# Side-chain changes in a minibinder against a Telluria group transmembrane protein

The target is a transmembrane protein from the Telluria group.

Target sequence: MHIKQLVLASLSAVLLAGCSPTYNWRDYTSAEGAFKVLFPAKPATHTRGIDLGGIKVDMTMTAAEVEGTTFAVGTAVAPDAALAQATLPAMRQALLRNIGASDAAETNGAAPAGATLDVDAVGKGNSGPVRLVGRFVAKGTRVYQVIVVGTPGAMPPEHTEQFLSSFKPQ

Starting binder sequence: SEEEAAEEAIRSAVTLLAVLALVVDDPRLEEVVEDIREFVEEFERENGPSERDIRRFEELLIENFGEDSPQVRAFRAYLAARAAAQ

Predicted structure:
Amino acid sequence: MHIKQLVLASLSAVLLAGCSPTYNWRDYTSAEGAFKVLFPAKPATHTRGIDLGGIKVDMTMTAAEVEGTTFAVGTAVAPDAALAQATLPAMRQALLRNIGASDAAETNGAAPAGATLDVDAVGKGNSGPVRLVGRFVAKGTRVYQVIVVGTPGAMPPEHTEQFLSSFKPQ
Amino acid sequence: SEEEAAEEAIRSAVTLLAVLALVVDDPRLEEVVEDIREFVEEFERENGPSERDIRRFEELLIENFGEDSPQVRAFRAYLAARAAAQ
Repeated sequence: MHIKQLVLASLSAVLLAGCSPTYNWRDYTSAEGAFKVLFPAKPATHTRGIDLGGIKVDMTMTAAEVEGTTFAVGTAVAPDAALAQATLPAMRQALLRNIGASDAAETNGAAPAGATLDVDAVGKGNSGPVRLVGRFVAKGTRVYQVIVVGTPGAMPPEHTEQFLSSFKPQ
Repeated sequence: SEEEAAEEAIRSAVTLLAVLALVVDDPRLEEVVEDIREFVEEFERENGPSERDIRRFEELLIENFGEDSPQVRAFRAYLAARAAAQ
């Protein structure tokens, strides 16, 4: 496997003797992040302090990459439930901005009153087109972003739906 | 094996950094992802990465995860296993 279009898909293959993970769906429970989801491979987790719309939070990112597609859940605790809900548009906009998707506003997740926003957008990534499919959820003071990222033609729709539909905030 | 576990840990670290660059609006993480791409391209060369490239990648992991992080420990274990196999 050689370095190809997506940085996420190809970065480790040359370093390592050959074997990218294959799809092997398993239950994943994050007690700290208060969620359950199916992951297609063993994920890794990292917590990092970030500025989320002017508020400093610790974001815990849990992610796995399989065959060029990345599956991730990010979660953080906001100071209160109103701020948790208010961050959903900011998170959506940051992702859209970071993939260069200026016209992604066609998603149905623009409604401000809900505890959930969605995105399905294609951007002009640094190494070619990038597709982002995601769901942003607020429950109580906790916010989540559940995302799948990959090359538009190579993202498996069945696996993408399995990941997103399996996510449950606890 | 220890080498396989270290390789998996490195792949996971790269995945986490790339996702964080998408999620967090931080130009430094965008640079990190680009530096990783350049580092991986050097493995396509017949001689592999130079000692300078290896040091640069280790420093990148330290800056982003911390010197006492599992990611840095995994990379150092990988380097030790690689040196022992030579």

All structures and effects described here are computed by a structure prediction model, and real binding may differ.

## Round 1: L20A/L22E

Where L20A/L22E is introduced, the binder's predicted affinity falls sharply. Both positions lie in its first helix. In the baseline, here the starting design, L20 only grazes the target, whereas L22 rests against target V149 and makes a backbone hydrogen bond to target N98. The variant has no reliable modelled placement. A charge beside a nonpolar valine is a plausible cause, although the shortening at position 20 may contribute.

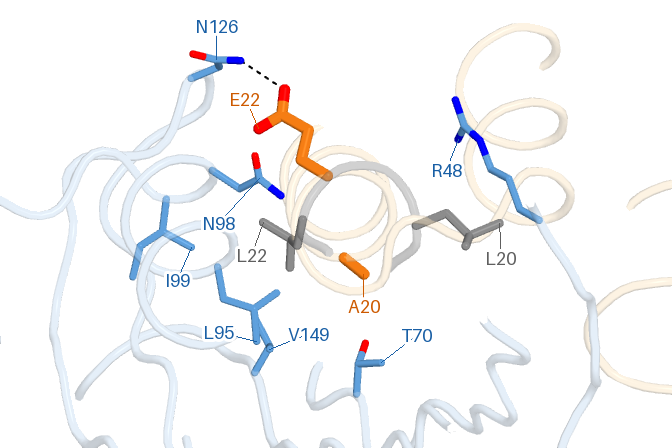
L20A/L22E near target R48, L95, N98 and V149, with old side chains in gray, new ones in orange and target residues in blue. Each close-up shows one of several predicted models, with close polar atoms joined by dashes; only those that persist from model to model count as bonds in the text.

## Round 2: V23L/V24L

In the event of V23L/V24L, affinity is expected to decrease. At the end of the binder's first helix, V23 fits against target M61, L95 and Q145, of which leucine retains only M61. Position 24, in the following loop, still meets target I50, but binder D25 loses its salt bridge to target R97. The longer side chains seem to fit this nonpolar patch less well.

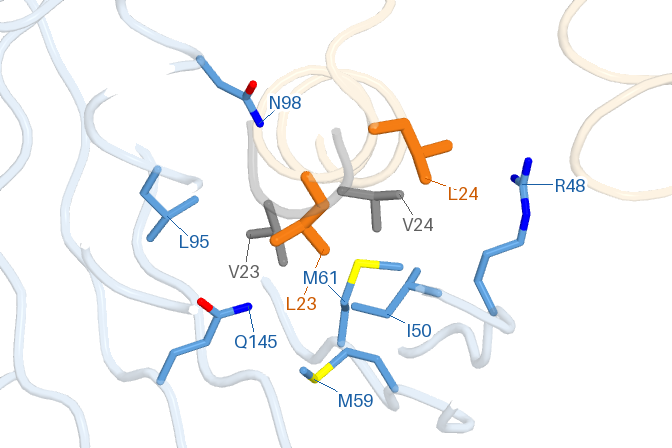
V23L/V24L with target I50, M61, L95 and Q145.

## Round 3: I10A/R11F

The sequence containing I10A/R11F is predicted to bind more loosely. In the first helix, alanine gives up the marginal contact of I10 with target L15. R11 lies along target S12, L16 and P21, while phenylalanine instead meets target E65. An aromatic ring cannot complement that acid's charge, so the exchange may be a poor one.

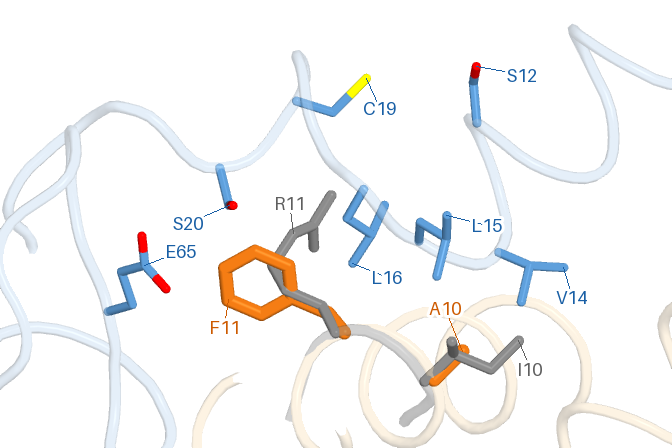
I10A/R11F with target S12, L15, L16 and E65.

## Round 4: E7M/E41A

If the binder is altered by E7M/E41A, it should bind about as strongly in the model, and the baseline stands. Position 7, in the first helix, moves from target L16 to target L11 and L15, suitable neighbours for methionine. Position 41, in the second helix, has no stable contact either way. The binder shifts and binder V14 leaves target L11, so gains and losses may cancel.

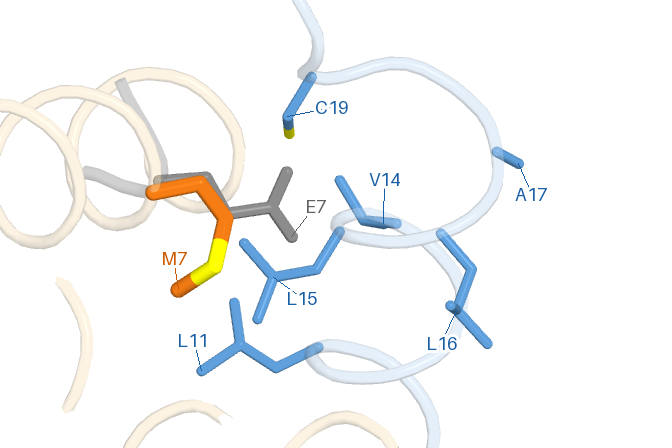
E7M with target L11, L15 and L16.

## Round 5: T15R/R37Y

For the T15R/R37Y variant, the computed result is a loss of binding relative to the baseline. In the first helix, T15 only brushes the target, whereas arginine lies across target A63, A64, E65 and T70 and forms a salt bridge with E65. In the second helix, however, tyrosine loses the contact of R37 with target V7. The binder moves, and its V19 leaves target A72. The new ion pair apparently cannot offset these losses.

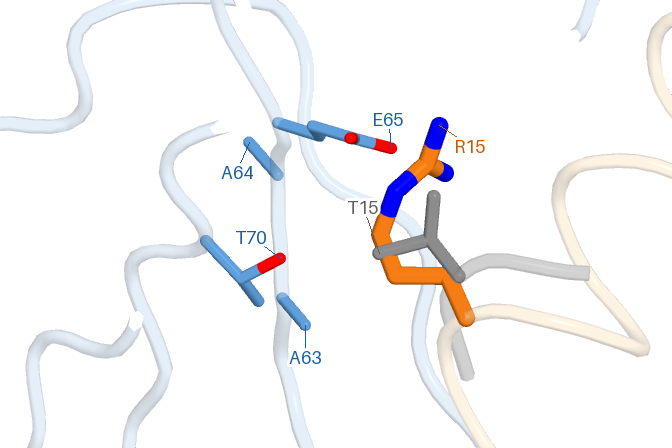
T15R with target A63, A64, E65 and T70.

## Round 6: V14P/E44Y

Where V14P/E44Y is made, predicted affinity is roughly preserved, and neither change is kept. Proline in the first helix gives up the contact of V14 with target L11, and tyrosine in the second finds no steady partner. Proline usually strains a helix, but the repositioned binder gains a salt bridge from E8 to target K42 and a hydrogen bond from T15 to target E65, which may compensate.

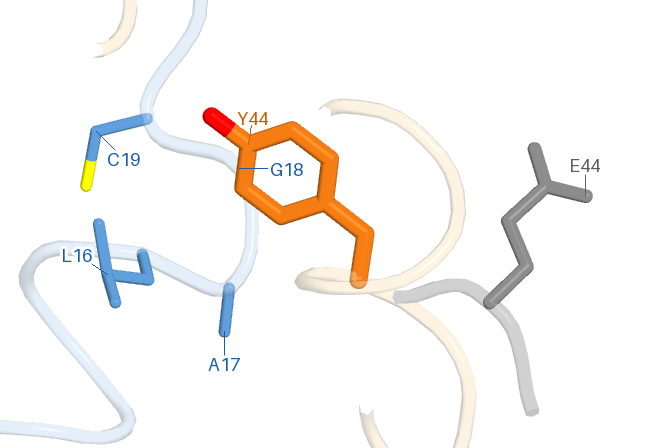
E44Y near target L16, A17, G18 and C19, with the old binder superimposed on the new pose.

## Round 7: A18R/L22G

With A18R/L22G, affinity is expected to decrease greatly. In the baseline's first helix, A18 touches target L8 and L22 covers target V149, but the variant cannot be placed with confidence. Glycine removes the leucine's nonpolar surface and tends to destabilize a helix. The resemblance to round 1 points to L22, although the bulky arginine cannot be excluded.

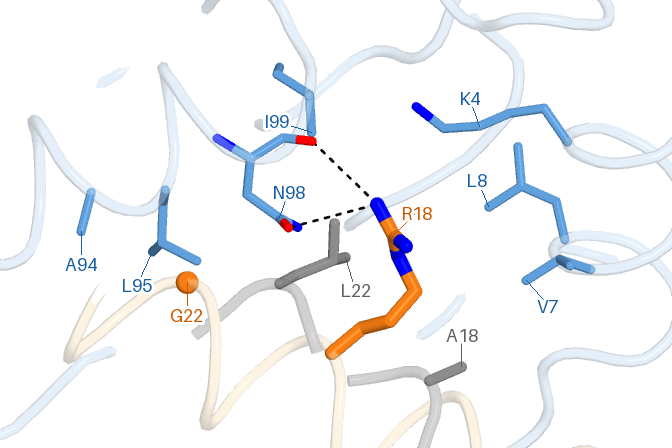
A18R/L22G near target L8, L95, N98 and I99.

## Round 8: L16V/V23I

The sequence containing L16V/V23I binds less tightly in the prediction. From the first helix, L16 spans target A44, T45, H46 and M61, all on strands, whereas the shorter valine reaches only A44 and H46. Isoleucine preserves the partners of V23, but the binder shifts and its D25 separates from target R97. Reduced reach at position 16 is a reasonable, though unisolated, explanation.

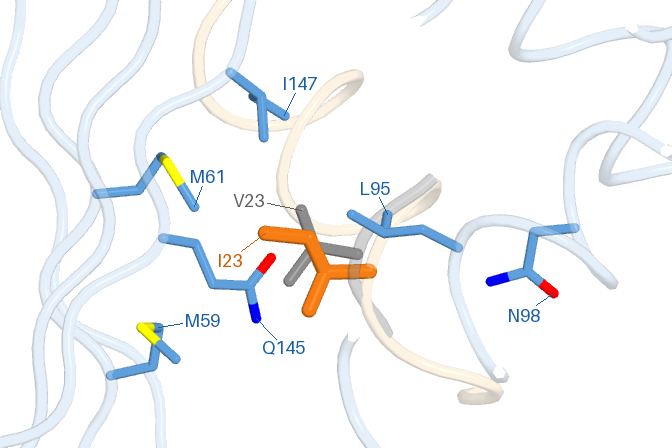
V23I with target M61, L95 and Q145.

## Round 9: L16F/A21G

If the binder carries L16F/A21G, it is predicted to bind far less strongly. Phenylalanine keeps the same partners as leucine, and glycine, like alanine, merely skims target N98. The binder shifts, trading the packing of its L29 against target R48 for salt bridges from its E31 and D35. These contacts do not explain so large a loss; crowding by the ring or a glycine-weakened first helix might.

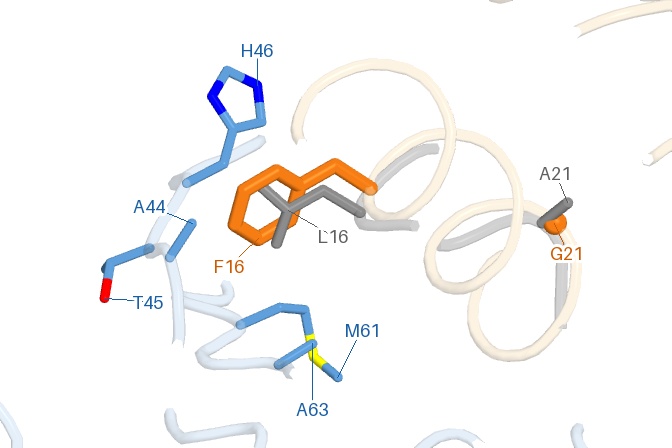
L16F/A21G with target A44, T45, H46 and M61.

## Round 10: A18K/D25E

For the A18K/D25E variant, the computed result is a gain in binding, and it becomes the baseline. Position 18 exchanges its contact with target L8 for a salt bridge to target E65. In the loop, glutamate keeps the salt bridge to target R97, and its longer side chain also packs against R97 and target A94. The repositioned binder thus has complementary charges on both a target strand and a target helix. Either change, or both, may account for the gain.

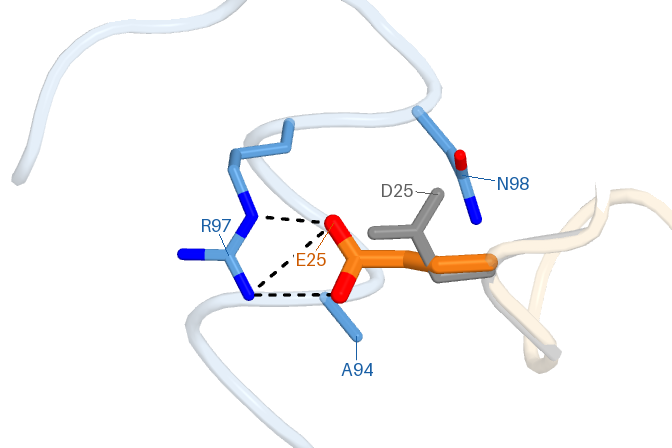
D25E with target A94, R97 and N98.

## Round 11: E7L/V24Y

Where E7L/V24Y is added to this baseline, modelled affinity slips. Leucine at position 7 settles against target V14 and L15, and tyrosine extends the loop's contact from target I50 to M59 and M61. The binder shifts, and its I10 leaves target L15. The added nonpolar contacts do not explain the decline, though the large ring may disturb how the loop sits.

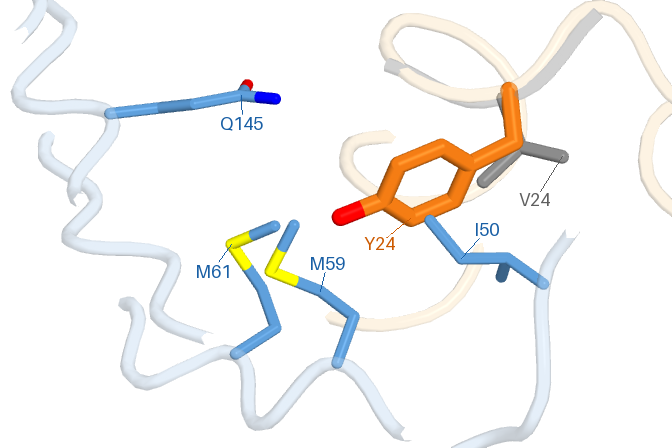
V24Y with target I50, M59 and M61.

## Round 12: L17D/E25Q

In the event of L17D/E25Q, the model anticipates a steep drop in affinity. No dependable bound arrangement emerges. Neutral glutamine cannot reproduce the salt bridge from E25 to target R97. L17 has no steady target contact, but aspartate is a poor helix former and could unsettle the binder's first helix. The two effects cannot be separated here.

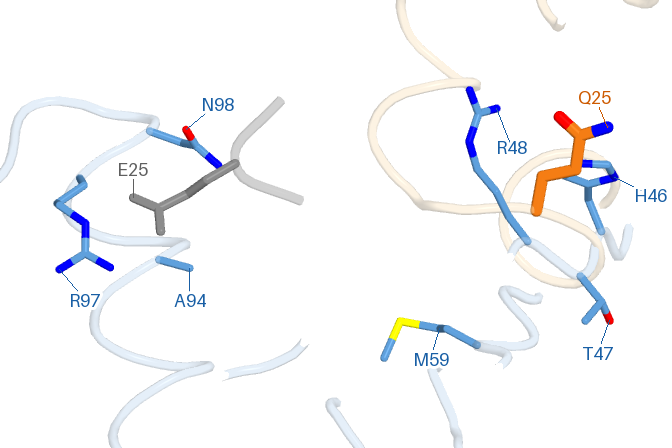
E25Q near target A94, R97 and N98, with the variant superimposed on the earlier design's pose.

## Round 13: R28T/R45E

The sequence containing R28T/R45E is predicted to bind much more tightly and becomes the baseline. Neither position 28, in the loop, nor position 45, in the second helix, holds a target contact before or after. The binder nevertheless shifts: its L20 packs against target M61, its V24 meets target R48, and its D35 forms a salt bridge with R48. A more negative binder may suit a surface bearing K42, R48 and R97, but this is an inference, and neither change can be credited alone.

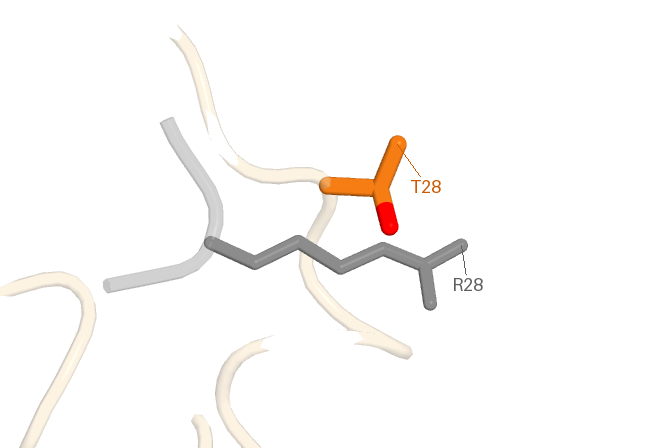
R28T, with no target residue close enough to be drawn.

## Round 14: E25Q/F39D

If this baseline receives E25Q/F39D, it is expected to bind far less strongly. Glutamine loses the salt bridge to target R97 and only skirts A94. In the second helix, aspartate abandons the packing of F39 against target H46. The binder moves, also losing the salt bridge from its E8 to target K42. As in round 12, a large loss accompanies removal of the charge at position 25, again alongside another change.

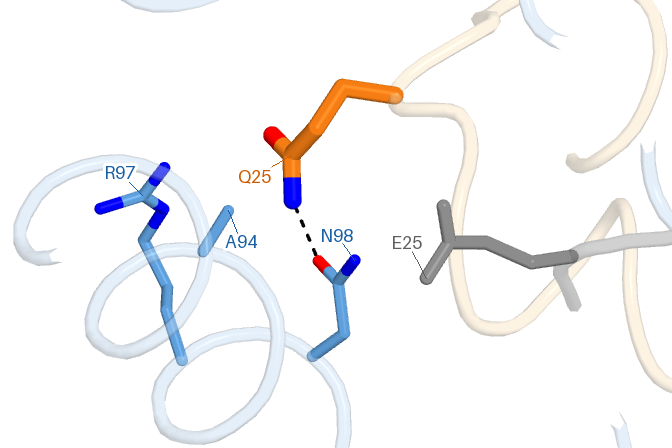
E25Q with target A94, R97 and N98, the old binder superimposed on the new pose.

## Round 15: T15I/F39L

For the T15I/F39L variant, predicted binding is on a par with the baseline, which is retained. Isoleucine cannot make the hydrogen bond from T15 to target E65, but packs against A63, A64 and E65. Leucine takes over the contact of F39 with target H46. Nonpolar packing appears to suffice at both positions, even though binder E8 parts from target K42.

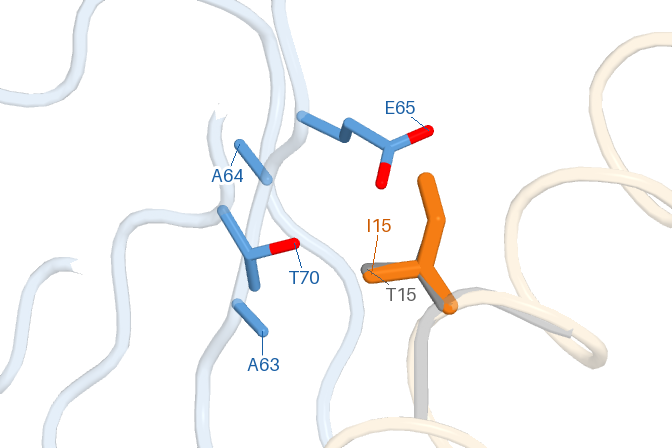
T15I with target A63, A64, E65 and T70.

## Round 16: E25D/F39L

Where E25D/F39L is made, computed affinity falls steeply. Aspartate still pairs with target R97 but no longer packs against A94. The binder shifts, L39 misses target H46, and binder V24 and D35 both lose target R48. Because F39L is tolerated alongside T15I, the shorter acid is the likelier cause, perhaps because it must pull the loop over to reach R97.

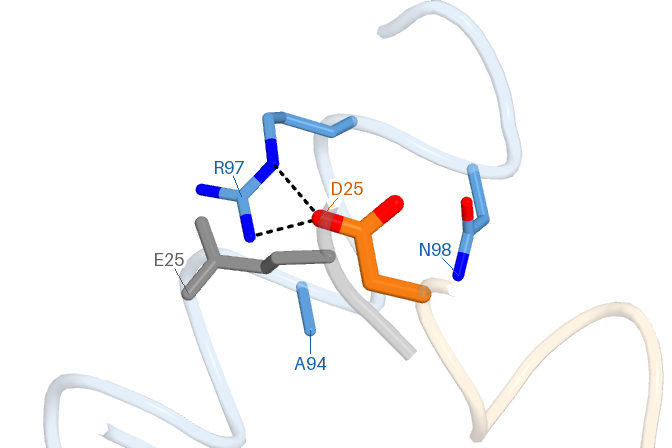
E25D with target A94, R97 and N98.

## Round 17: L20G/P27F

With L20G/P27F, affinity is predicted to decrease, so the baseline is kept. Glycine removes the packing of L20 against target R48 and M61 and may loosen the first helix. In the loop, phenylalanine only grazes R48, as proline does, and so offers little in return.

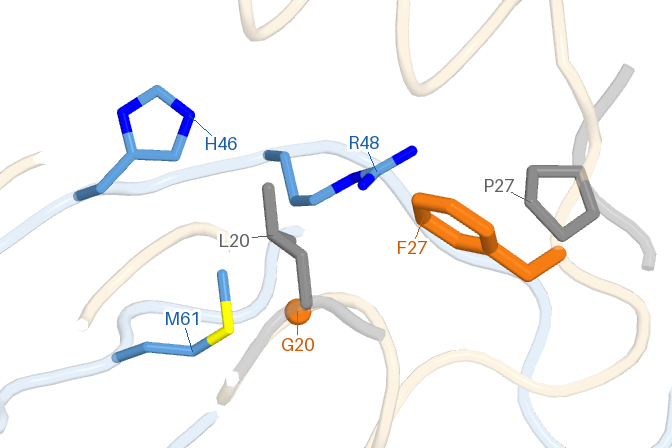
L20G/P27F with target H46, R48 and M61.

## What the predictions favor

The best design is that of round 13, which carries A18K/D25E/R28T/R45E. Its interface is confidently modelled, and its predicted binding is far stronger than that of the starting design.

Final binder sequence: SEEEAAEEAIRSAVTLLKVLALVVEDPTLEEVVEDIREFVEEFEEENGPSERDIRRFEELLIENFGEDSPQVRAFRAYLAARAAAQ

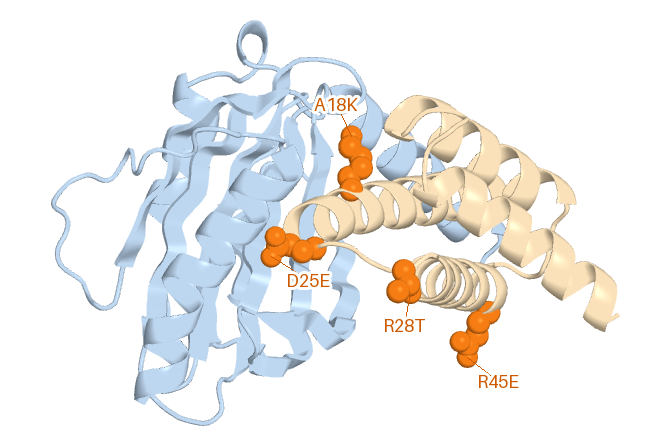
The whole final complex, with the target in pale blue, the binder in pale orange and side chains that differ from the start as orange spheres.

Because changes come in pairs, preferences at single positions remain inferences. The predictions favor a first helix that lays medium-sized aliphatic side chains on the target's strands: binder L16 on A44, T45, H46 and M61, V19 on M61 and A72, L20 on R48 and M61, and L22 on V149. The backbone at binder positions 21, 22 and 24 hydrogen-bonds to target N98. Threonine or isoleucine serves at position 15, and phenylalanine or, less consistently, leucine at position 39 against target H46.

Around this core, the favored binder offers complementary charges: K18 for target E65, D35 for target R48, and E25 for target R97, where both charge and length appear to matter. The pairing of binder E8 with target K42 seems more dispensable. Away from the interface, T28 and E45 together are preferred to arginines.

The predictions disfavor variants that resize L16, shrink L20, replace L22 with glycine or an acid, enlarge positions 23 and 24, shorten or neutralize E25, or put glycine or aspartate into the contacting stretch of the first helix.